The starting design was a nanobody modelled against a helical surface of a DUF3802 domain-containing protein from Gammaproteobacteria, which it met mainly through CDR3, with CDR1 alongside. The structures and outcomes described here all come from calculation, and none has been checked by experiment. Residues are numbered sequentially along each chain, not by an antibody scheme.

Target: MRQTSVADTLREYLSLLELLDDAYWESGTMEHKDMLYDILSILNQEVAEINKLKRDDHHYPYEVMTEGMRRIVPRLERLDEQREAVILRTQTLTDFRDIVSSVMAILEAQLNP

Starting nanobody: QVKLEESGGGSVQTGGSLRLTCAASGRRVSRLDVGWFRQAPGKEREFVSGIAGRDGSTGYADSVKGRFTISRDNAKNTVDLQMNSLKPEDTAIYYCAARYMPGLATDEDVYYYWGQGTQVTVSS

Predicted structure:
Amino acid sequence: MRQTSVADTLREYLSLLELLDDAYWESGTMEHKDMLYDILSILNQEVAEINKLKRDDHHYPYEVMTEGMRRIVPRLERLDEQREAVILRTQTLTDFRDIVSSVMAILEAQLNP
Amino acid sequence: QVKLEESGGGSVQTGGSLRLTCAASGRRVSRLDVGWFRQAPGKEREFVSGIAGRDGSTGYADSVKGRFTISRDNAKNTVDLQMNSLKPEDTAIYYCAARYMPGLATDEDVYYYWGQGTQVTVSS
């Protein structure tokens, strides 16, 4: 299967949301906070659309639902490029690489079928 | 992940008061947007009150304004709903729900963590 289930995708997105929220509160500059907040807003909108699906439908393959999420990759790439400046805790950086890699794989399956 | 547990429900007479508590674990309540929702028998779940993690701003449904007060206790990691001047129409199961930023919302679909609910019954 090239696509992840809705349930598995939601789990990854919630993990990313938690990590980025931690980074937001730990960030020292408004520029970094604004970058993180933009990504958080996009993810929250996508999760809201996922939550409108019936629980019985969560085993189906995930498809991106919002325009913001279809355009999130450049923002994630910019954050990844600046991760050491934006994300201050070593454990958060380690978790970021793993989670972002998983999210990018989900998005690649959608955008480059 | 975040876990939420409601407490404080029970039975009271019209005009009485109850205080509901939502205890959070896994994350500080100051970093969560927390909402209280309620569902009466045969009705859809509706927003009651919320408090935003970002700035502590609060919101209330029109039906409870002036009677209910939401507050946050960072030391206990709880969000409380003080319910005064209770009416039979307030009878419902009350749920707390949480999400990460971007702020206060009344749509239940944007919340991803939910408690199991606590029953509030207001008798005539």
């Amino acid at each position: 299967m090239r696509q992840t289930s809705v349930a598995d995708t939601l789990r990854e997105y919630l993990s990313l949301l938690e990590l980025l929220d931690d980074a937001y509160w730990e960030s020292g500059t408004m520029e970094h906070k604004d970058m993180l907040y933009d990504i958080l807003s996009i993810l929250n909108q996508e999760v809201a659309e996922i939550n409108k699906l019936k629980r019985d439908d969560h085993h189906y393959p995930y498809e991106v639902m919002t325009e913001g999420m279809r355009r999130i990759v450049p923002r994630l790439e910019r954050l990844d490029e600046q991760r050491e400046a934006v994300i201050l805790r070593t454990q958060t950086l380690t978790d970021f690489r793993d989670i972002v890699s998983s999210v990018m794989a989900i998005l690649e399956a959608q955008l480059n079928p | 992940q975040v876990k939420l547990e409601e407490s404080g429900g029970g039975s009271v007479q019209t005009g009485g008061s109850l205080r509901l508590t939502c205890a959070a674990s896994g994350r500080r309540v100051s970093r969560l947007d927390v909402g209280w929702f309620r569902q009466a028998p045969g009705k859809e779940r509706e927003f009651v009150s919320g408090i935003a993690g970002r700035d502590g701003s609060t919101g209330y449904a029109d039906s409870v304004k002036g009677r209910f007060t939401i507050s946050r206790d960072n030391a206990k990691n709880t969000v409380d709903l003080q319910m005064n001047s209770l009416k039979p129409e307030d009878t419902a199961i009350y749920y707390c729900a949480a999400r990460y930023m971007p702020g206060l919302a009344t749509d239940e679909d944007v919340y991803y963590y939910w408690g199991q609910g606590t029953q509030v019954t207001v008798s005539s």

In CDR1, R27 formed salt bridges with the target's D21 and D22, while R31 paired with D22 and lay against W25. In CDR3, Y100 rested on the target's L17, E18 and D21, and M101 and P102 covered the area around Y24, Y37 and N44. The binder's D109 reached the target's N51 and K52, and its Y112 lay over L14, L17 and V47 while hydrogen-bonding to N44.

The first mutant, R31K, lowered predicted affinity. Lysine kept the salt bridge to the target's D22 but lost the contact with W25, which suggests that arginine's flat guanidinium group suited the indole ring better than an amine did. Neighbouring contacts also shifted, with the binder's R54 pairing with the target's D21 and M101 leaving Y24.

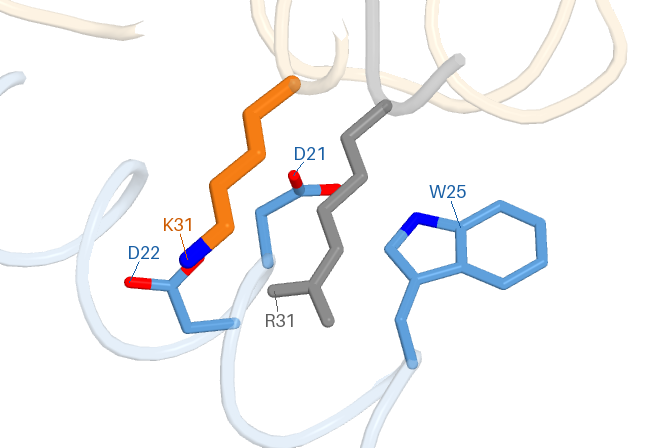
R31K beside the target's D21, D22 and W25, with the old side chain gray, the new one orange and target residues blue. Only one of the repeated predictions is pictured each time, with dashes for its possible hydrogen bonds; some don't hold up in repeat predictions, and the text doesn't count them.

R27S left predicted affinity about level, and the starting design remained the running best. Serine gave up the salt bridges to the target's D21 and D22, while the backbone of the binder's Y100 gained a hydrogen bond to N44. Exposed salt bridges often contribute little once the cost of shedding water is paid, which may have been the case here.

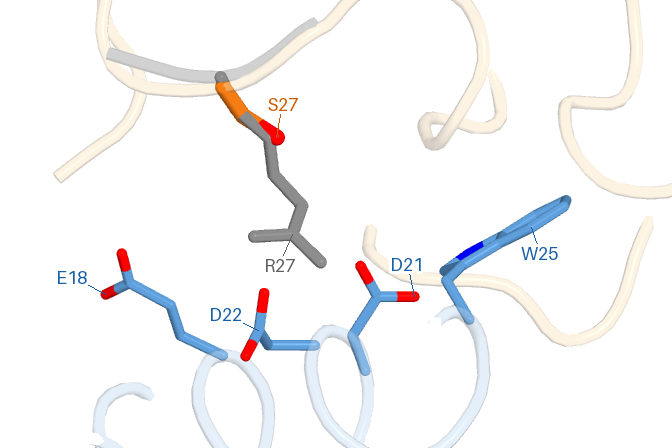
R27S with the target's E18, D21, D22 and W25.

With Y100T, predicted affinity fell sharply. Tyrosine had spread its ring across the target's L17, E18 and D21, and with threonine there the nanobody could not be placed reliably. A short, branched side chain probably could not cover the same stretch of helix.

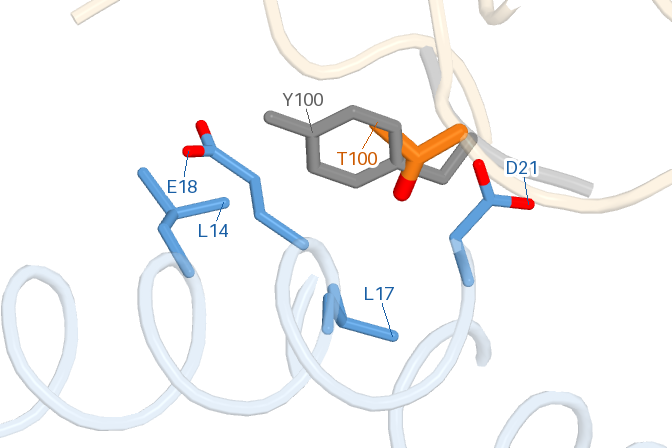
Y100T with the target's L14, L17, E18 and D21.

R27L+R54S+Y100E was strongly disfavored by the calculation, and no dependable complex emerged. It removed the salt bridges of R27, the faint contact of CDR2's R54 with the target's Y24 and W25, and the ring of Y100. A glutamate near the target's E18 and D21 would be expected to repel them, although its effect could not be separated from the others.

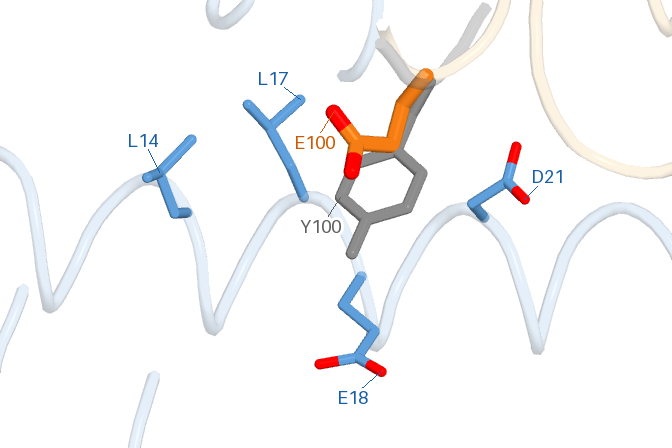
Y100E, laid onto the earlier design's pose, with the target's L14, L17, E18 and D21.

Y100N also brought a large fall in predicted affinity, and the binding mode became uncertain. Asparagine can form hydrogen bonds but offers little nonpolar surface to the target's L17. Together with the threonine result, this suggested that a small polar group was no substitute for tyrosine's broad ring.

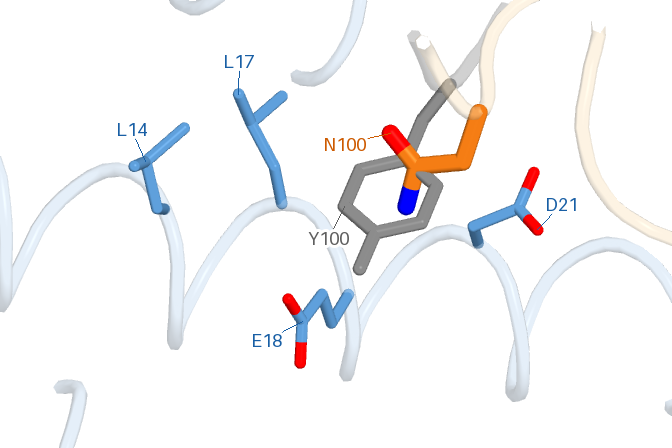
Y100N with the target's L14, L17, E18 and D21.

The calculation disfavored Y100I+Y112L. Both tyrosines flanking the target's L17 became aliphatic, and the model settled on no clear arrangement. Hydrophobic character alone was apparently not enough for this pair of positions, and leucine could not reproduce a side-chain hydrogen bond to the target's N44.

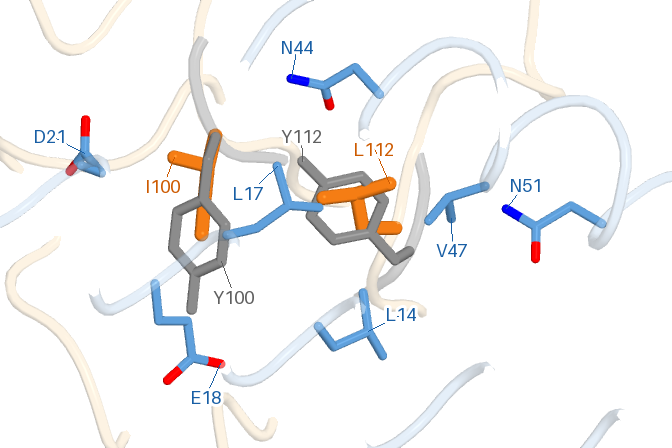
Y100I+Y112L with the target's L14, L17, E18, D21, N44, V47 and N51.

Predicted affinity dropped steeply for Y100H+Y112R, which also lacked a trustworthy placement. Histidine offered a smaller, more polar ring at position 100, and arginine brought a charge to the position that had faced the target's nonpolar L14, L17 and V47. Either could have contributed.

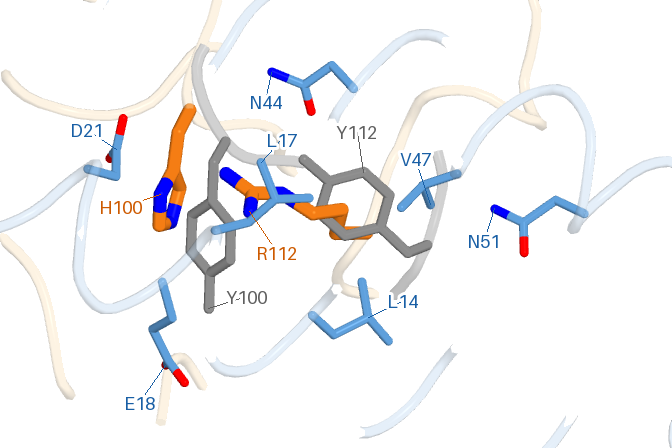
Y100H+Y112R with the target's L14, L17, E18, D21, N44, V47 and N51.

R27Q reduced predicted affinity. Glutamine exchanged the salt bridges with the target's D21 and D22 for a hydrogen bond to E18, and the binder's R31 came away from W25. Since serine had been tolerated, loss of charge alone could not explain the result. The disturbance at W25, also seen with R31K, was a more plausible cause.

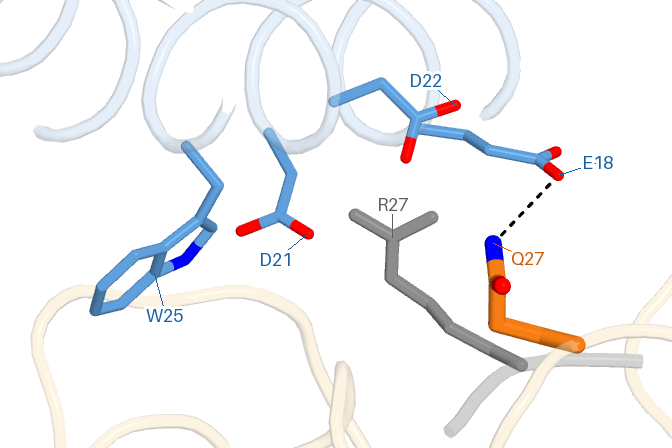
R27Q with the target's E18, D21, D22 and W25.

D109Y raised predicted affinity and became the running best. Aspartate had touched the target's K52 without forming a salt bridge. Tyrosine kept that contact and the backbone hydrogen bond to N51, and also lay against A48 and N51. The added surface probably outweighed the accompanying loss of M101's contact with the target's Y24 and its hydrogen bond to N44.

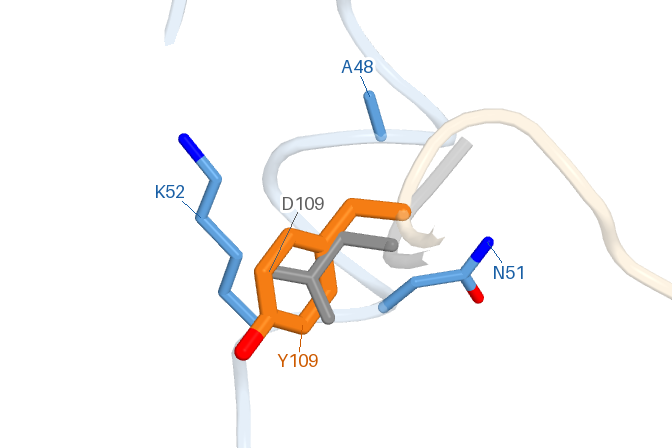
D109Y with the target's A48, N51 and K52.

From that design, Y109Q made predicted affinity fall. Glutamine retained only what aspartate had offered, the backbone hydrogen bond to the target's N51 and the contact with K52. The tyrosine's advantage therefore seemed to lie in its side-chain packing, since the backbone bond was present with all of them.

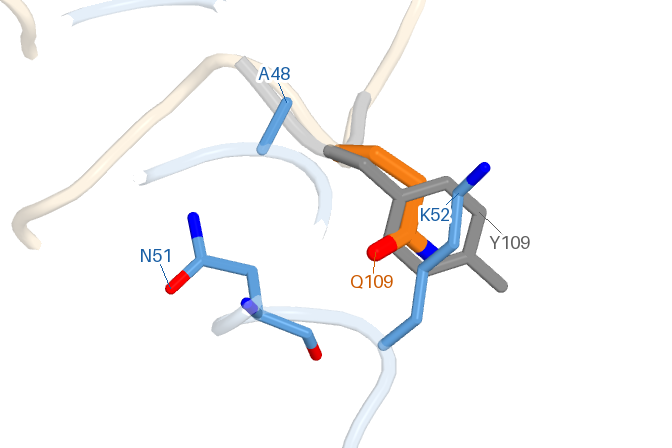
Y109Q with the target's A48, N51 and K52.

R27K+Y112W was disfavored by the calculation. Lysine kept salt bridges to the target's D21 and D22 but not to E18, which arginine also reached in the running best. Tryptophan preserved the tyrosine's contacts and pressed against N44 as well. With so much retained, the contacts gave no clear explanation.

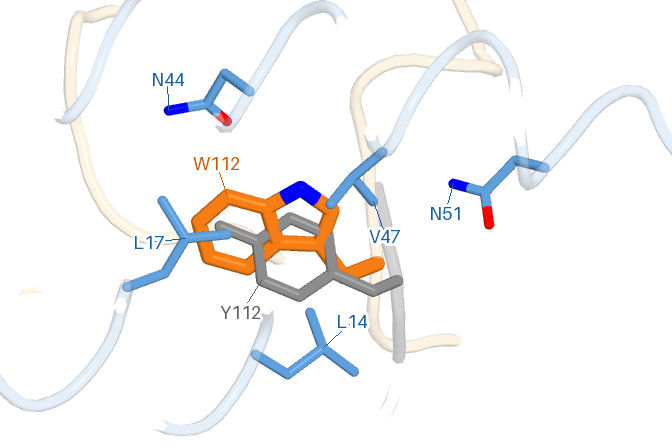
Y112W with the target's L14, L17, N44, V47 and N51.

Y100H+M101L+P102W caused a large loss of predicted affinity. Histidine still lay on the target's L17, E18 and D21, but the backbone hydrogen bond to N44 disappeared. Position 101 moved from Y37, L40 and S41 to W25, while position 102 left Y24 and W25 to lie against Y37, L40 and N44. This near exchange of partners suggested a rearranged loop, perhaps because a bulky, less constrained residue had replaced proline.

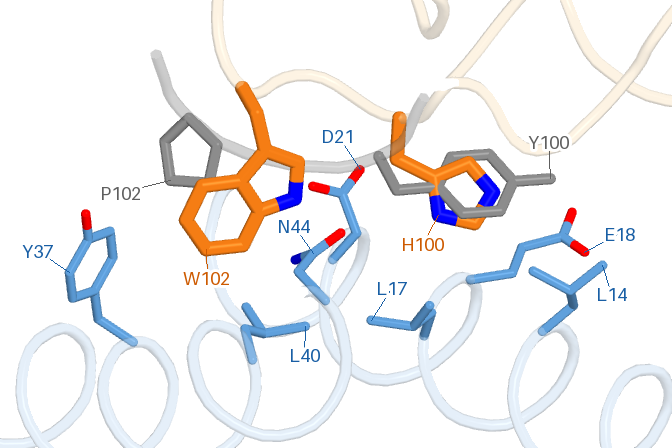
Y100H+P102W with the target's L14, L17, E18, D21, Y37, L40 and N44.

For Y109V+Y112Q, predicted affinity was much lower. Valine kept the backbone hydrogen bond to the target's N51 and touched K52, but no longer lay against A48 or N51. Glutamine held on to L14 and the hydrogen bond to N44 while losing L17 and V47. Packing thinned at both positions, so neither could be singled out.

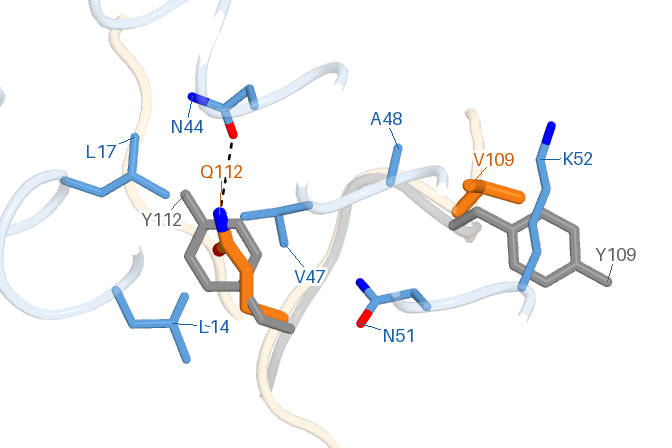
Y109V+Y112Q with the target's L14, L17, N44, V47, A48, N51 and K52.

V29T+V110D was favored by the calculation and was carried forward with Y109. Position 29 had no lasting contact with the target before or after, and position 110 went from grazing N44 and A48 to grazing only A48. The gains lay elsewhere: the binder's R54 now lay against the target's Y37 and hydrogen-bonded to it, and M101 regained Y24. An indirect effect on how the loops sat seems likely, though which substitution produced it was not resolved.

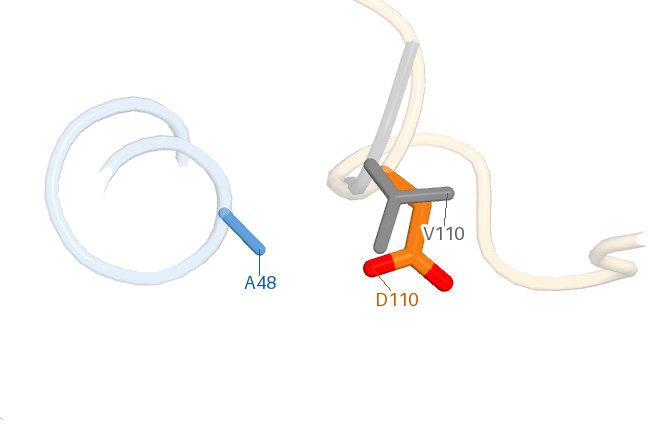
V110D with the target's A48.

Y112S made little difference to predicted affinity, and the running best kept its tyrosine. Serine lost the contacts with the target's L14, L17 and V47 and the hydrogen bond to N44, forming one to N51 instead. The new bond may have compensated in part, but the contacts do not fully explain such tolerance. In this background the ring was dispensable, which cautions against blaming its loss for the earlier double mutants.

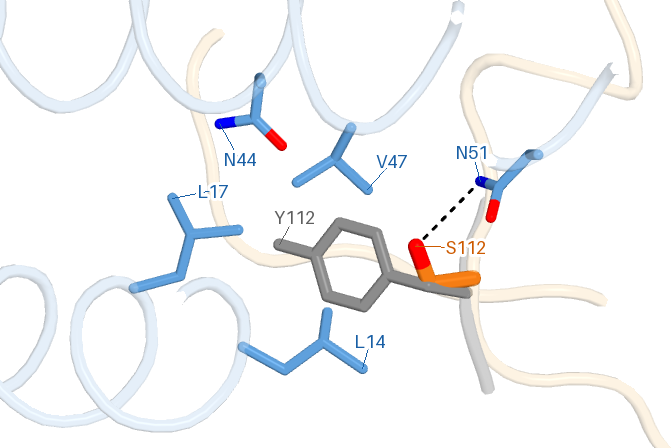
Y112S with the target's L14, L17, N44, V47 and N51.

The calculation strongly disfavored R28V+R99G+Y109N, for which no credible binding mode was found. The binder's R28 had made no persistent contact, R99 had only brushed the target's N44, and Y109 had lain against N51 and K52. Asparagine may have packed less well, and glycine may have loosened the base of CDR3, but both remain conjecture.

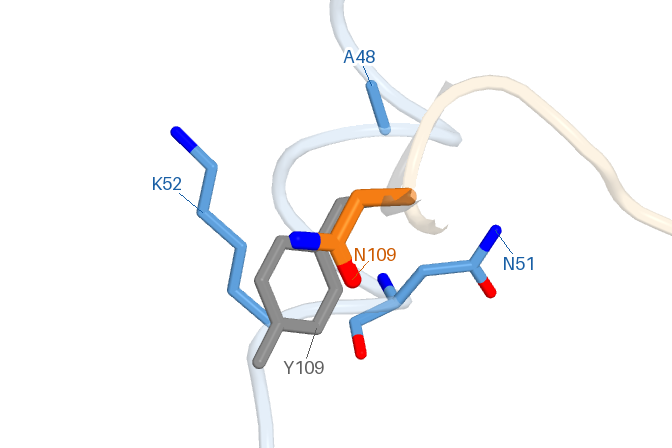
Y109N with the target's A48, N51 and K52.

With R28S+R54K, predicted affinity declined. Position 28 stayed clear of the target. In the running best, R54 hydrogen-bonded to the target's Y24 and Y37 and rested against W25 and Y37, and lysine maintained none of this. That points to position 54 as the likelier cause, because guanidinium can lie flat on aromatic rings and donate hydrogen bonds in ways that lysine matches poorly.

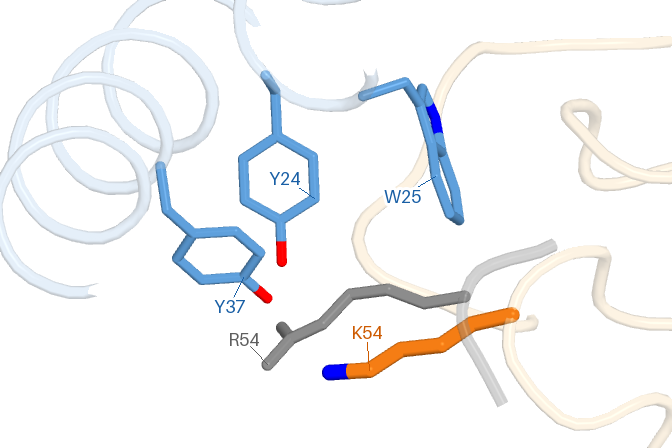
R54K with the target's Y24, W25 and Y37.

G53R+Y112E sent predicted affinity far down and left the nanobody's position undetermined. In CDR2, glycine had just skimmed the target's W25, so arginine may have crowded that spot or strained the loop. Glutamate meanwhile put a charge where tyrosine had faced L14, L17 and V47, a possible penalty that neutral serine would not have paid.

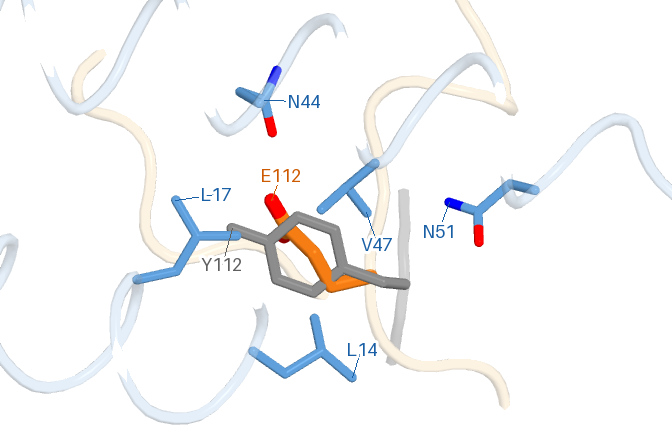
Y112E with the target's L14, L17, N44, V47 and N51.

Predicted affinity rose with V34M+Y109V+Y113M, which became the running best. Positions 34 and 113 made no sustained target contact in either form. Valine matched tyrosine in this background, lying against the target's N51 and K52 and keeping the backbone hydrogen bond to N51. The binder's S30 gained contact with W25, while its Y111 lost a backbone hydrogen bond to N51. No one substitution can be credited, but valine at 109, earlier part of a strongly disfavored pair, was evidently acceptable here.

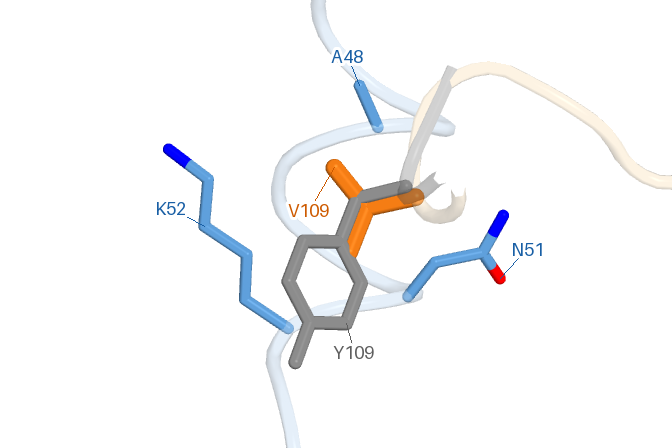
Y109V with the target's A48, N51 and K52.

That mutant was the best design overall, with a confidently modelled interface and a predicted affinity far above that of the start. It carried V29T+V34M+D109V+V110D+Y113M.

Final nanobody: QVKLEESGGGSVQTGGSLRLTCAASGRRTSRLDMGWFRQAPGKEREFVSGIAGRDGSTGYADSVKGRFTISRDNAKNTVDLQMNSLKPEDTAIYYCAARYMPGLATDEVDYYMWGQGTQVTVSS

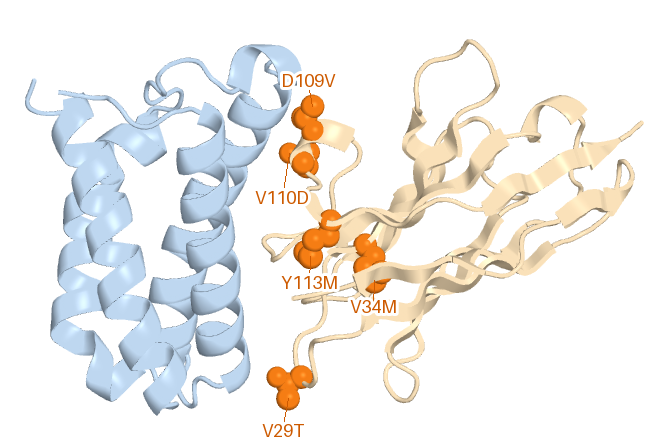
The whole final complex, with the target pale blue, the binder pale orange and the side chains that differ from the start as orange spheres.

For this target, the predictions favor a tyrosine at binder position 100, spanning the target's L17, E18 and D21, and every mutant that replaced it was disfavored. Beside it, M101 and P102 cover the surface formed by the target's Y24, W25, Y37, L40, S41 and N44, although they were only changed together with Y100. Arginine appears preferable to lysine beside the target's aromatic rings, at position 31 against W25 and probably at 54 against Y24 and Y37. Position 109 supplies a backbone hydrogen bond to the target's N51 and seems best served by a side chain that packs against N51 and K52, such as tyrosine or, in the final background, valine.

The binder's R27 and Y112 made conspicuous contacts, yet each could become serine at little predicted cost, though no mutant replacing either was favored. The calculations argue against small polar residues at 100, glutamine at 27 or 109, and wholesale changes to residues 100 to 102. More tentatively, they argue against charge at 112 and bulk at 53. They also favor exploring positions at or beyond the rim of the interface, where combined substitutions raised predicted affinity while the central contact residues stayed the same.